Nanobody design against a ribonuclease regulator B domain

How can a binder cover oily patches on a protein while also satisfying the acidic side chains and exposed backbone beside them? That is the problem posed by this site on a regulator of ribonuclease activity B domain-containing protein from Burkholderiales. All structures and binding effects here are predicted by computation, not measured in a laboratory.

Target sequence, possibly a single domain: MITRQDMVELFADMKQNAPWDSDKPLLWGYFFSDQDKAKLERAAPLLQARGYQVVGVFDSKPDSETPALWWLHVEKVEEHTVETLDVRNQEFYKFAEEQQIETYDGMDVGPAPK

Starting nanobody: QVQLVESGGGLVQAGGSLRLSCAASESISSFRFMGWFRQAPGPEREFVATIDMRFGETYYRNSVKGRFTISRDNAKNTVYLQMNNMKPEDTAVYYCAARPRIFSAGTGANWYWGQGTQVTVSS

Folding the sequences together gives this model.
């Protein structure tokens, strides 16, 4: 499970190594995975209704003859602190459990596109 | 385990050019950012250039803007740094770096680093 300490380390890494201005709202991405693509496709509109943009549902290893895992990628331009991001992670663990999705995998972060 | 292998370093006269390459052991689409950092004797490792692997946006240290260009070739899993009009202060070990697309539990937000390639600019 993603911990509060993991979030502390993420913010420290952004401060040290990020090539962009970290004082602005950022594009936060969130990833769910399951072997059953249909579960992810059903979850996508639920997250859209909660204000996330659905990037899509993708094969995790598209060059494999037998896909092992599918990803649902959603995203939102927002501000976070360690505390708000930790709360968001707990909400997504709960969402994955409620939708019977195998895994809430994690997040990415980068500058918001213009 | 991701591996990054730099090549193209060497000795160049001031005003000359070099092109660095970084070959990744897996698809570079699996990274959110790739780029170049450098370390001269004494100072800490410093940012040189980074490319946003999703949106294609490029970022440069101010002292190299207009002289250095970062680019990629997804088919070859390779990122390049074209260094023009080189100066003695560009002398350093250059490291290729990549940040994973997904930050997950226990991985930290660490960059993967290559072993580095020496670049020396003579005056």

Numbering is sequential along each chain, with no antibody scheme. Changes are always in the nanobody, whose binding loops are CDR1, CDR2 and CDR3. Each design is made from and compared with the template, the leading sequence at that point, and its changes carry forward only if it becomes the new template.

1. What happens with F33N in CDR1 plus R101H and I102F in CDR3? The design underperforms badly in silico, with no reliable docking. In the template, Phe33 lies against target Trp20, Gly110 and Pro111, Arg101 hydrogen-bonds to target His73, and Ile102 nestles among target Phe31, Trp71 and Gly106. Lost aromatic surface or crowding could be responsible, but the changes cannot be separated.

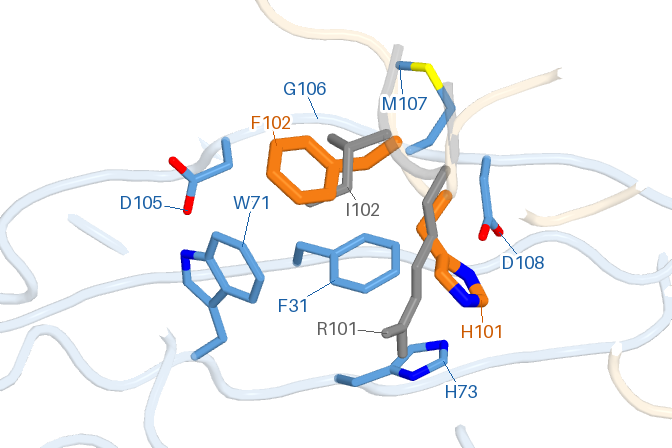
I102F and R101H near target Phe31, Trp71 and His73, with old side chains gray, new ones orange and target residues blue. Dashes in these pictures mark polar contacts in a single prediction; the text goes by what most predictions agree on, which may be fewer bonds.

2. How does F55Y in CDR2 fare? It underperforms the template in silico. Both rings rest on target Leu27, so the contacts do not explain the drop. Possibly the added hydroxyl is unwelcome beside a hydrocarbon side chain.

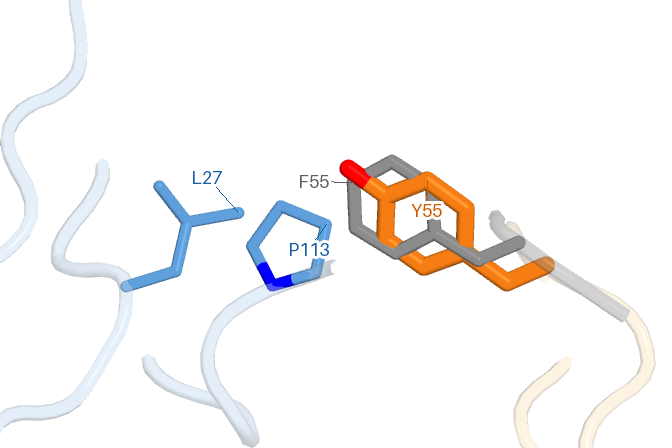
F55Y beside target Leu27 and Pro113.

3. What does R99F do in CDR3? In silico, this design underperforms. The binder's Arg99 donates a hydrogen bond to the backbone of target Val109, whereas phenylalanine can only lean against that residue. Binder Trp113 gains contact with target Asn17, but the added packing apparently cannot repay the lost polar bond.

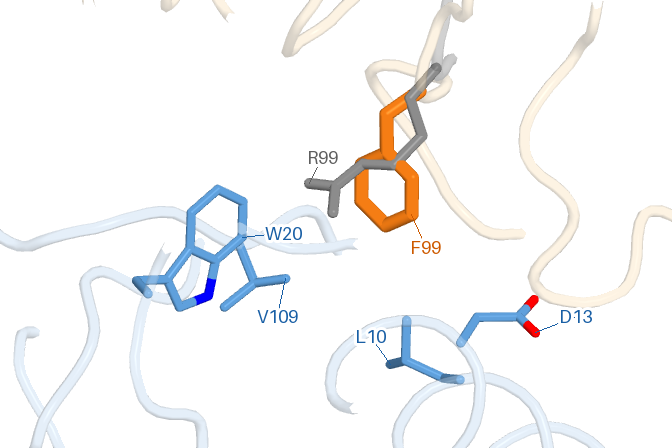
R99F with target Leu10, Asp13, Trp20 and Val109.

4. What follows from S104V and G108T, both in CDR3? The pair outperforms the template in silico and replaces it. Valine gives up the serine's hydrogen bond to the backbone of target Asp105 and only grazes Asp105 and Gly106. Threonine settles against target Glu9, which the glycine scarcely reached. Binder Phe103 also trades target Asp6 and Met7 for Asp108. The new contact or a stiffer loop may help, though neither change is tested alone.

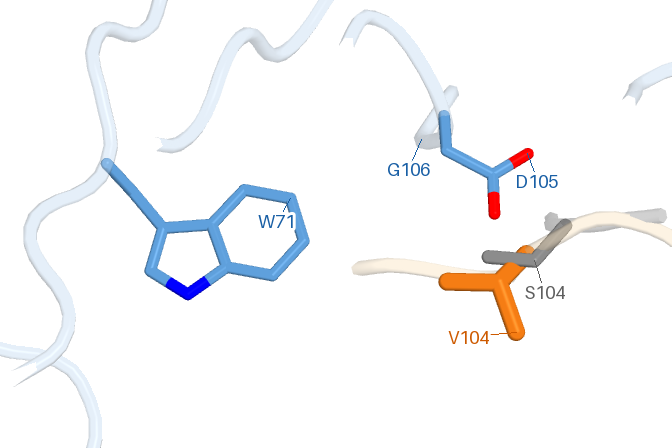
S104V near target Trp71, Asp105 and Gly106.

5. Where do R54A in CDR2 and A105H in CDR3 lead? The design underperforms severely in silico, and its placement on the target is uncertain. Alanine cannot keep the salt bridge from binder Arg54 to target Glu75, and histidine adds bulk where binder Ala105 meets target Met1 and Ile2. Either could account for the result.

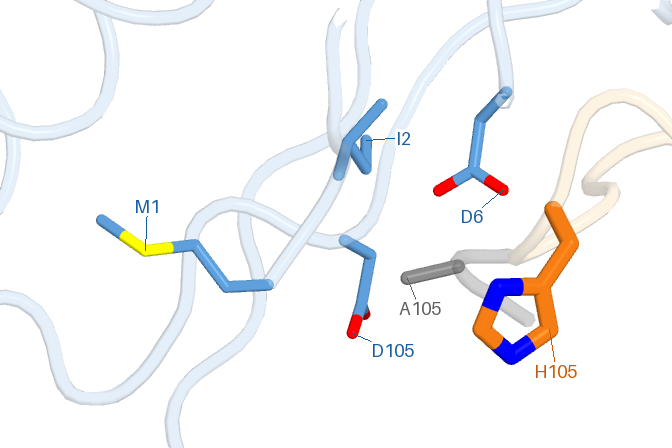
A105H beside target Met1, Ile2 and Asp6.

6. What is the effect of F33H in CDR1 with A105S in CDR3? It underperforms by a wide margin in silico, yielding no trustworthy complex. Both changes add polarity at largely nonpolar contacts, binder position 33 at target Trp20 and Pro111, and position 105 at target Met1 and Ile2. That mismatch is a plausible cause, with each share unknown.

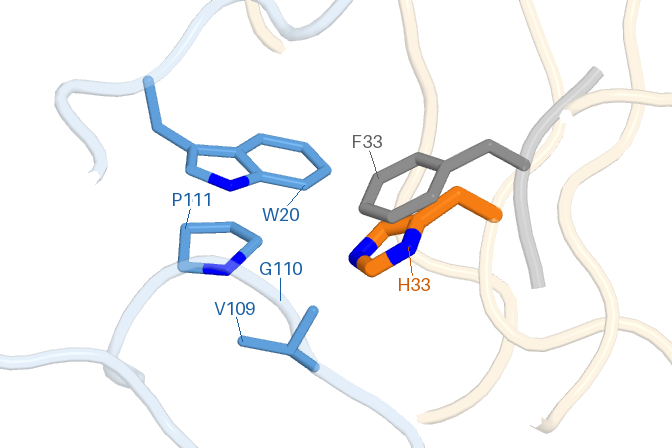
F33H against target Trp20, Gly110 and Pro111.

7. How do R32V, Y59A and F103Y, one in each loop, work together? They underperform heavily in silico and leave the binding mode unresolved. Valine removes the salt bridge from binder Arg32 to target Asp108, and alanine removes the ring covering target Pro19 and Pro111. Tyrosine adds a hydroxyl to a ring that sits by target Leu10 and Met107. No single change can be blamed.

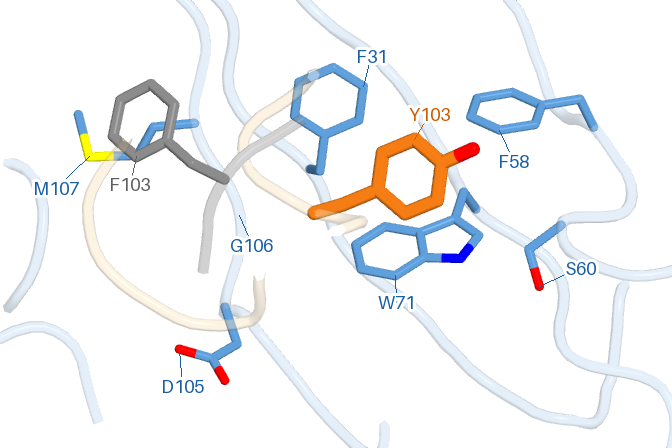
F103Y, laid onto the template's pose, near target Phe31, Trp71 and Met107.

8. What does R32Q in CDR1 do alone? It underperforms drastically in silico, with no dependable pose. Glutamine can form hydrogen bonds, but it is shorter than arginine and neutral, so it cannot make the salt bridge to target Asp108. That pairing appears to be an anchor.

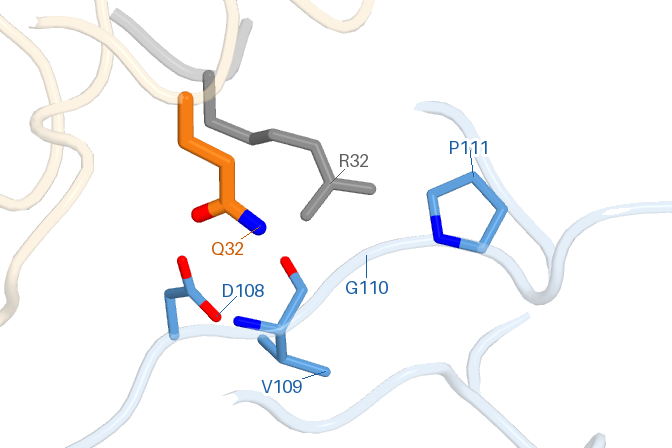
R32Q near target Asp108 and Val109.

9. How does Y59W in CDR2 compare? Tryptophan outperforms tyrosine in silico, and this design becomes the template. The larger ring keeps target Pro19 and Pro111 and also reaches target Trp20. Proline rings stack well on aromatic faces, so broader coverage of this patch probably explains the gain.

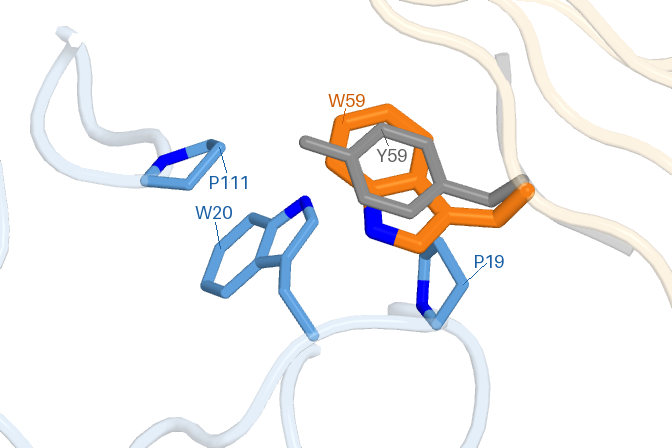
Y59W with target Pro19, Trp20 and Pro111.

10. What comes of M53L in CDR2 with A105P and N110Y in CDR3? The design outperforms the template in silico, and all three changes carry forward. Binder position 53 has no lasting target contact before or after. Proline keeps target Ile2 and exchanges Met1 for Asp6, while tyrosine adds target Leu10 to the asparagine's contact with Asp13. Binder Arg101 and Val104 now also lie against target Phe58 and Asp105, respectively. A firmer loop and better coverage of the target helix may both contribute.

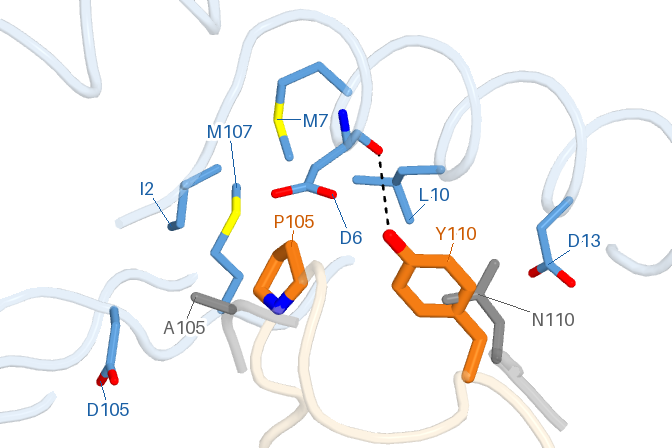
A105P and N110Y along target Ile2, Asp6, Leu10 and Asp13.

11. What about R32W in CDR1 with P105R in CDR3? In silico the combination underperforms greatly, and no convincing complex forms. Tryptophan cannot pair with the charge of target Asp108, and a long arginine replaces the compact proline beside target Ile2 and Asp6. Given design 8, the lost salt bridge may be enough to explain this.

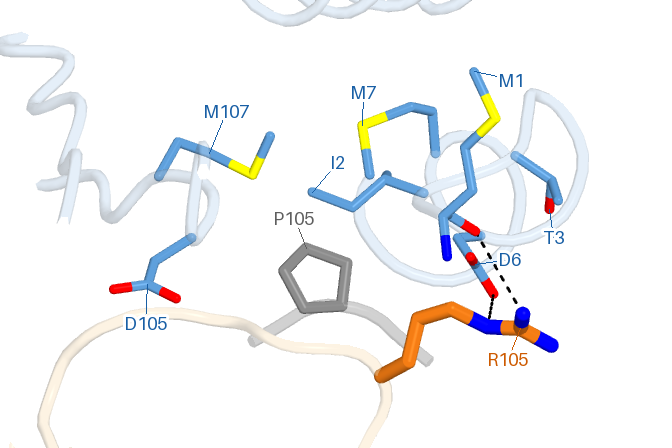
P105R near target Ile2, Asp6 and Asp105.

12. How do W59S in CDR2 and R101Q in CDR3 perform? They underperform sharply in silico. Serine only brushes target Pro19, leaving the Trp20 and Pro111 contacts behind. Glutamine loses the arginine's contact with target Phe58 and merely skims Phe31, His73 and Asp108. Design 9 makes the missing ring a likely factor, although both positions lose packing.

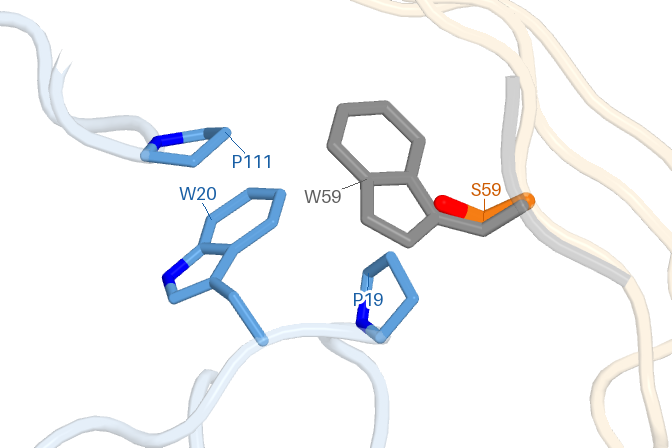
W59S facing target Pro19, Trp20 and Pro111.

13. What does R32V in CDR1 do by itself? This change underperforms by a large margin in silico, and the nanobody finds no reliable position. Short, uncharged valine offers target Asp108 no partner. The result supports the anchor inferred from design 8 and suggests that R32V alone could account for design 7.

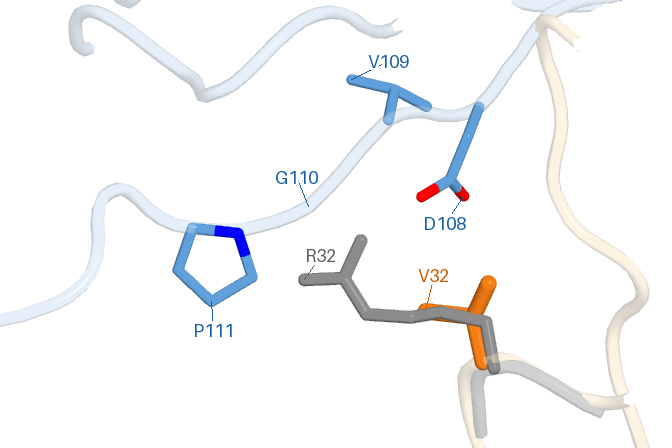
R32V, laid onto the template's pose, near target Asp108 and Val109.

14. What happens with E57D in CDR2 and F103V in CDR3? The design roughly matches the template in silico and does not replace it. Aspartate loses the glutamate's faint contact with target Lys114. Valine gives up packing against target Leu10 and Met107 but keeps the backbone-to-backbone hydrogen bond with Met107, which needs no ring. Binder Arg99 switches from target Asp108 and Val109 to a salt bridge with Asp13, and binder Tyr110 gains target Glu9. These shifts may offset the losses.

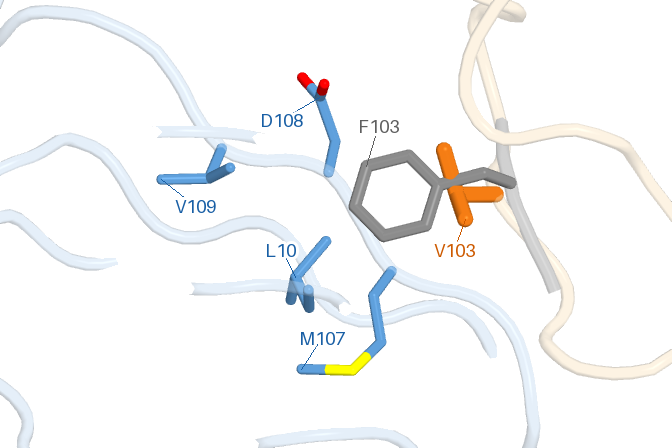
F103V with target Leu10, Met107 and Asp108.

15. And if F103V is paired with R32K in CDR1? This pair underperforms severely in silico, without a credible docking. Since F103V is tolerated in design 14, suspicion falls on the lysine. It keeps the positive charge but lacks arginine's reach and flat, forked tip, which may be what target Asp108 requires.

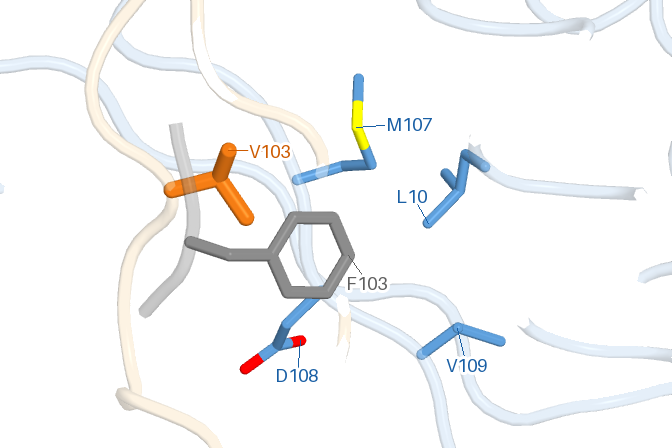
F103V near target Leu10, Met107 and Val109.

16. What is the result of I102M in CDR3? Methionine underperforms isoleucine by a long way in silico. It still meets target Phe31 and Trp71 but exchanges Phe58 and Gly106 for Asp105. Binder Val104 loses target Asp105, and binder Trp111 loses a hydrogen bond to target Asp13. A long, flexible chain seems to seat the loop less well than a compact one, even though both are hydrophobic.

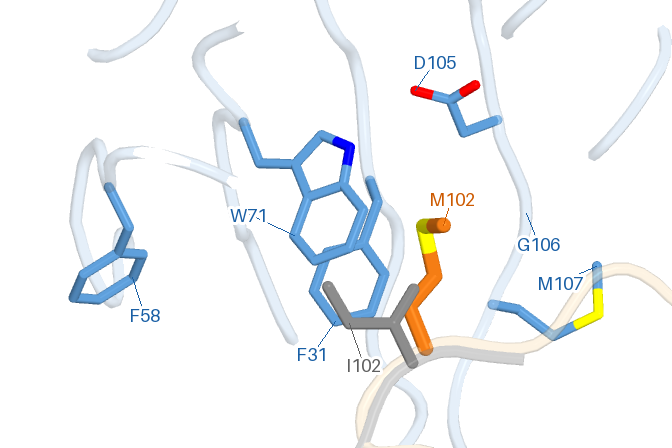
I102M among target Phe31, Phe58, Trp71 and Asp105.

17. How do R99K and R101G fare in CDR3? In silico they underperform markedly, a large drop that leaves the pose in doubt. The template's Arg99 both pairs with target Asp108 and bonds to the Val109 backbone, a double role that lysine may struggle to fill. Glycine removes the side chain lying on target Phe58 and probably loosens the loop. The two effects remain entangled.

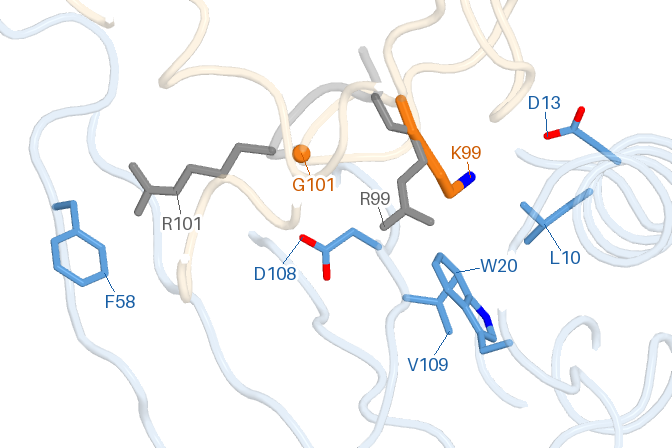
R99K and R101G near target Phe58, Asp108 and Val109.

18. What do W59Y in CDR2 and R101K and I102P in CDR3 produce? The design performs about level with the template in silico, and the template stays. Tyrosine gives up target Trp20, while lysine loses target Phe58 and only glances off Phe31 and Asp108. Proline also loses Phe58 but holds target Phe31, Trp71 and Gly106, consistent with a preference for compact residues there. Binder Arg99 loses its bridge to target Asp108, and binder Tyr110 gains target Glu9. The contacts do not explain why these losses cost so little.

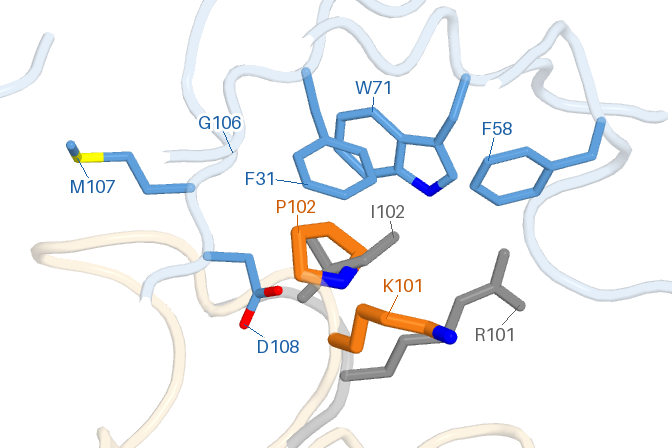
R101K and I102P with target Phe31, Phe58, Trp71 and Gly106.

19. What does F33E do in CDR1? It underperforms badly in silico. Glutamate hydrogen-bonds to target Trp20 and touches Pro19, but abandons the ring's packing against Trp20, Gly110 and Pro111. Binder Phe103 gains target Met7, while binder Ile102 and Val104 lose target Phe58 and Asp105. A hydrogen bond seems a poor trade for putting a charge on this nonpolar patch, and designs 1 and 6 also add polarity here.

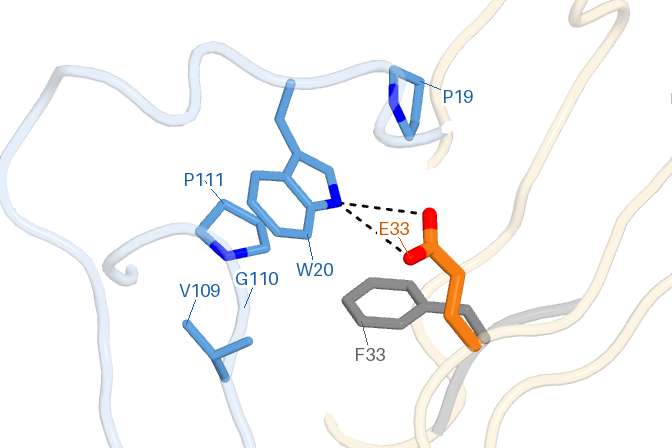
F33E beside target Pro19, Trp20 and Pro111.

The best overall is design 10, which carries M53L, Y59W, S104V, A105P, G108T and N110Y. It far outperforms the starting nanobody in silico, and its interface is predicted with confidence.

Final sequence: QVQLVESGGGLVQAGGSLRLSCAASESISSFRFMGWFRQAPGPEREFVATIDLRFGETWYRNSVKGRFTISRDNAKNTVYLQMNNMKPEDTAVYYCAARPRIFVPGTTAYWYWGQGTQVTVSS

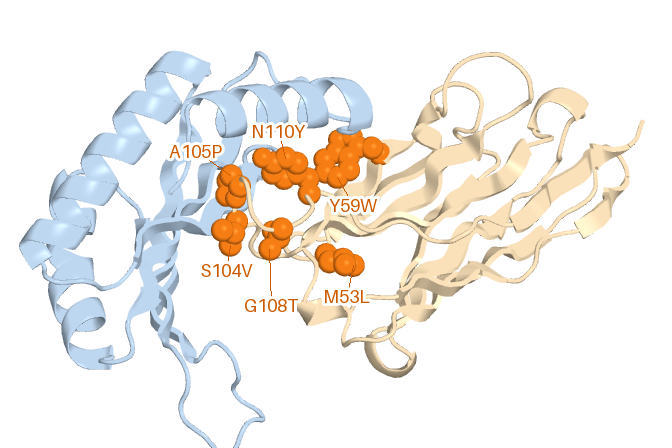
The final complex, with the target pale blue, the binder pale orange and side chains that differ from the start as orange spheres.

What does this target want from a binder? The predictions favor arginine at binder position 32, paired with target Asp108, since every design that replaces it falls far behind. They also favor Arg99 near target Asp108 and the Val109 backbone. Binder Arg54 pairs with target Glu75, though it is never changed alone.

For the nonpolar surfaces, the predictions favor Phe33 and Trp59 over target Pro19, Trp20 and Pro111, and Phe55 on target Leu27. Binder position 102 suits a compact hydrophobic residue against target Phe31 and Trp71: isoleucine, or proline in the one combination tried. Position 103 bonds to target Met107 through its backbone and can accept valine. Val104 with Thr108, and Pro105 with Tyr110 and Leu53, are favored as groups, without separate credit.

The changes to avoid, on these predictions, are polar residues at binder position 33, a hydroxyl on the ring at 55, loss of the ring at 59, methionine at 102, and any assumption that lysine can stand in for the arginines at 32 and 99.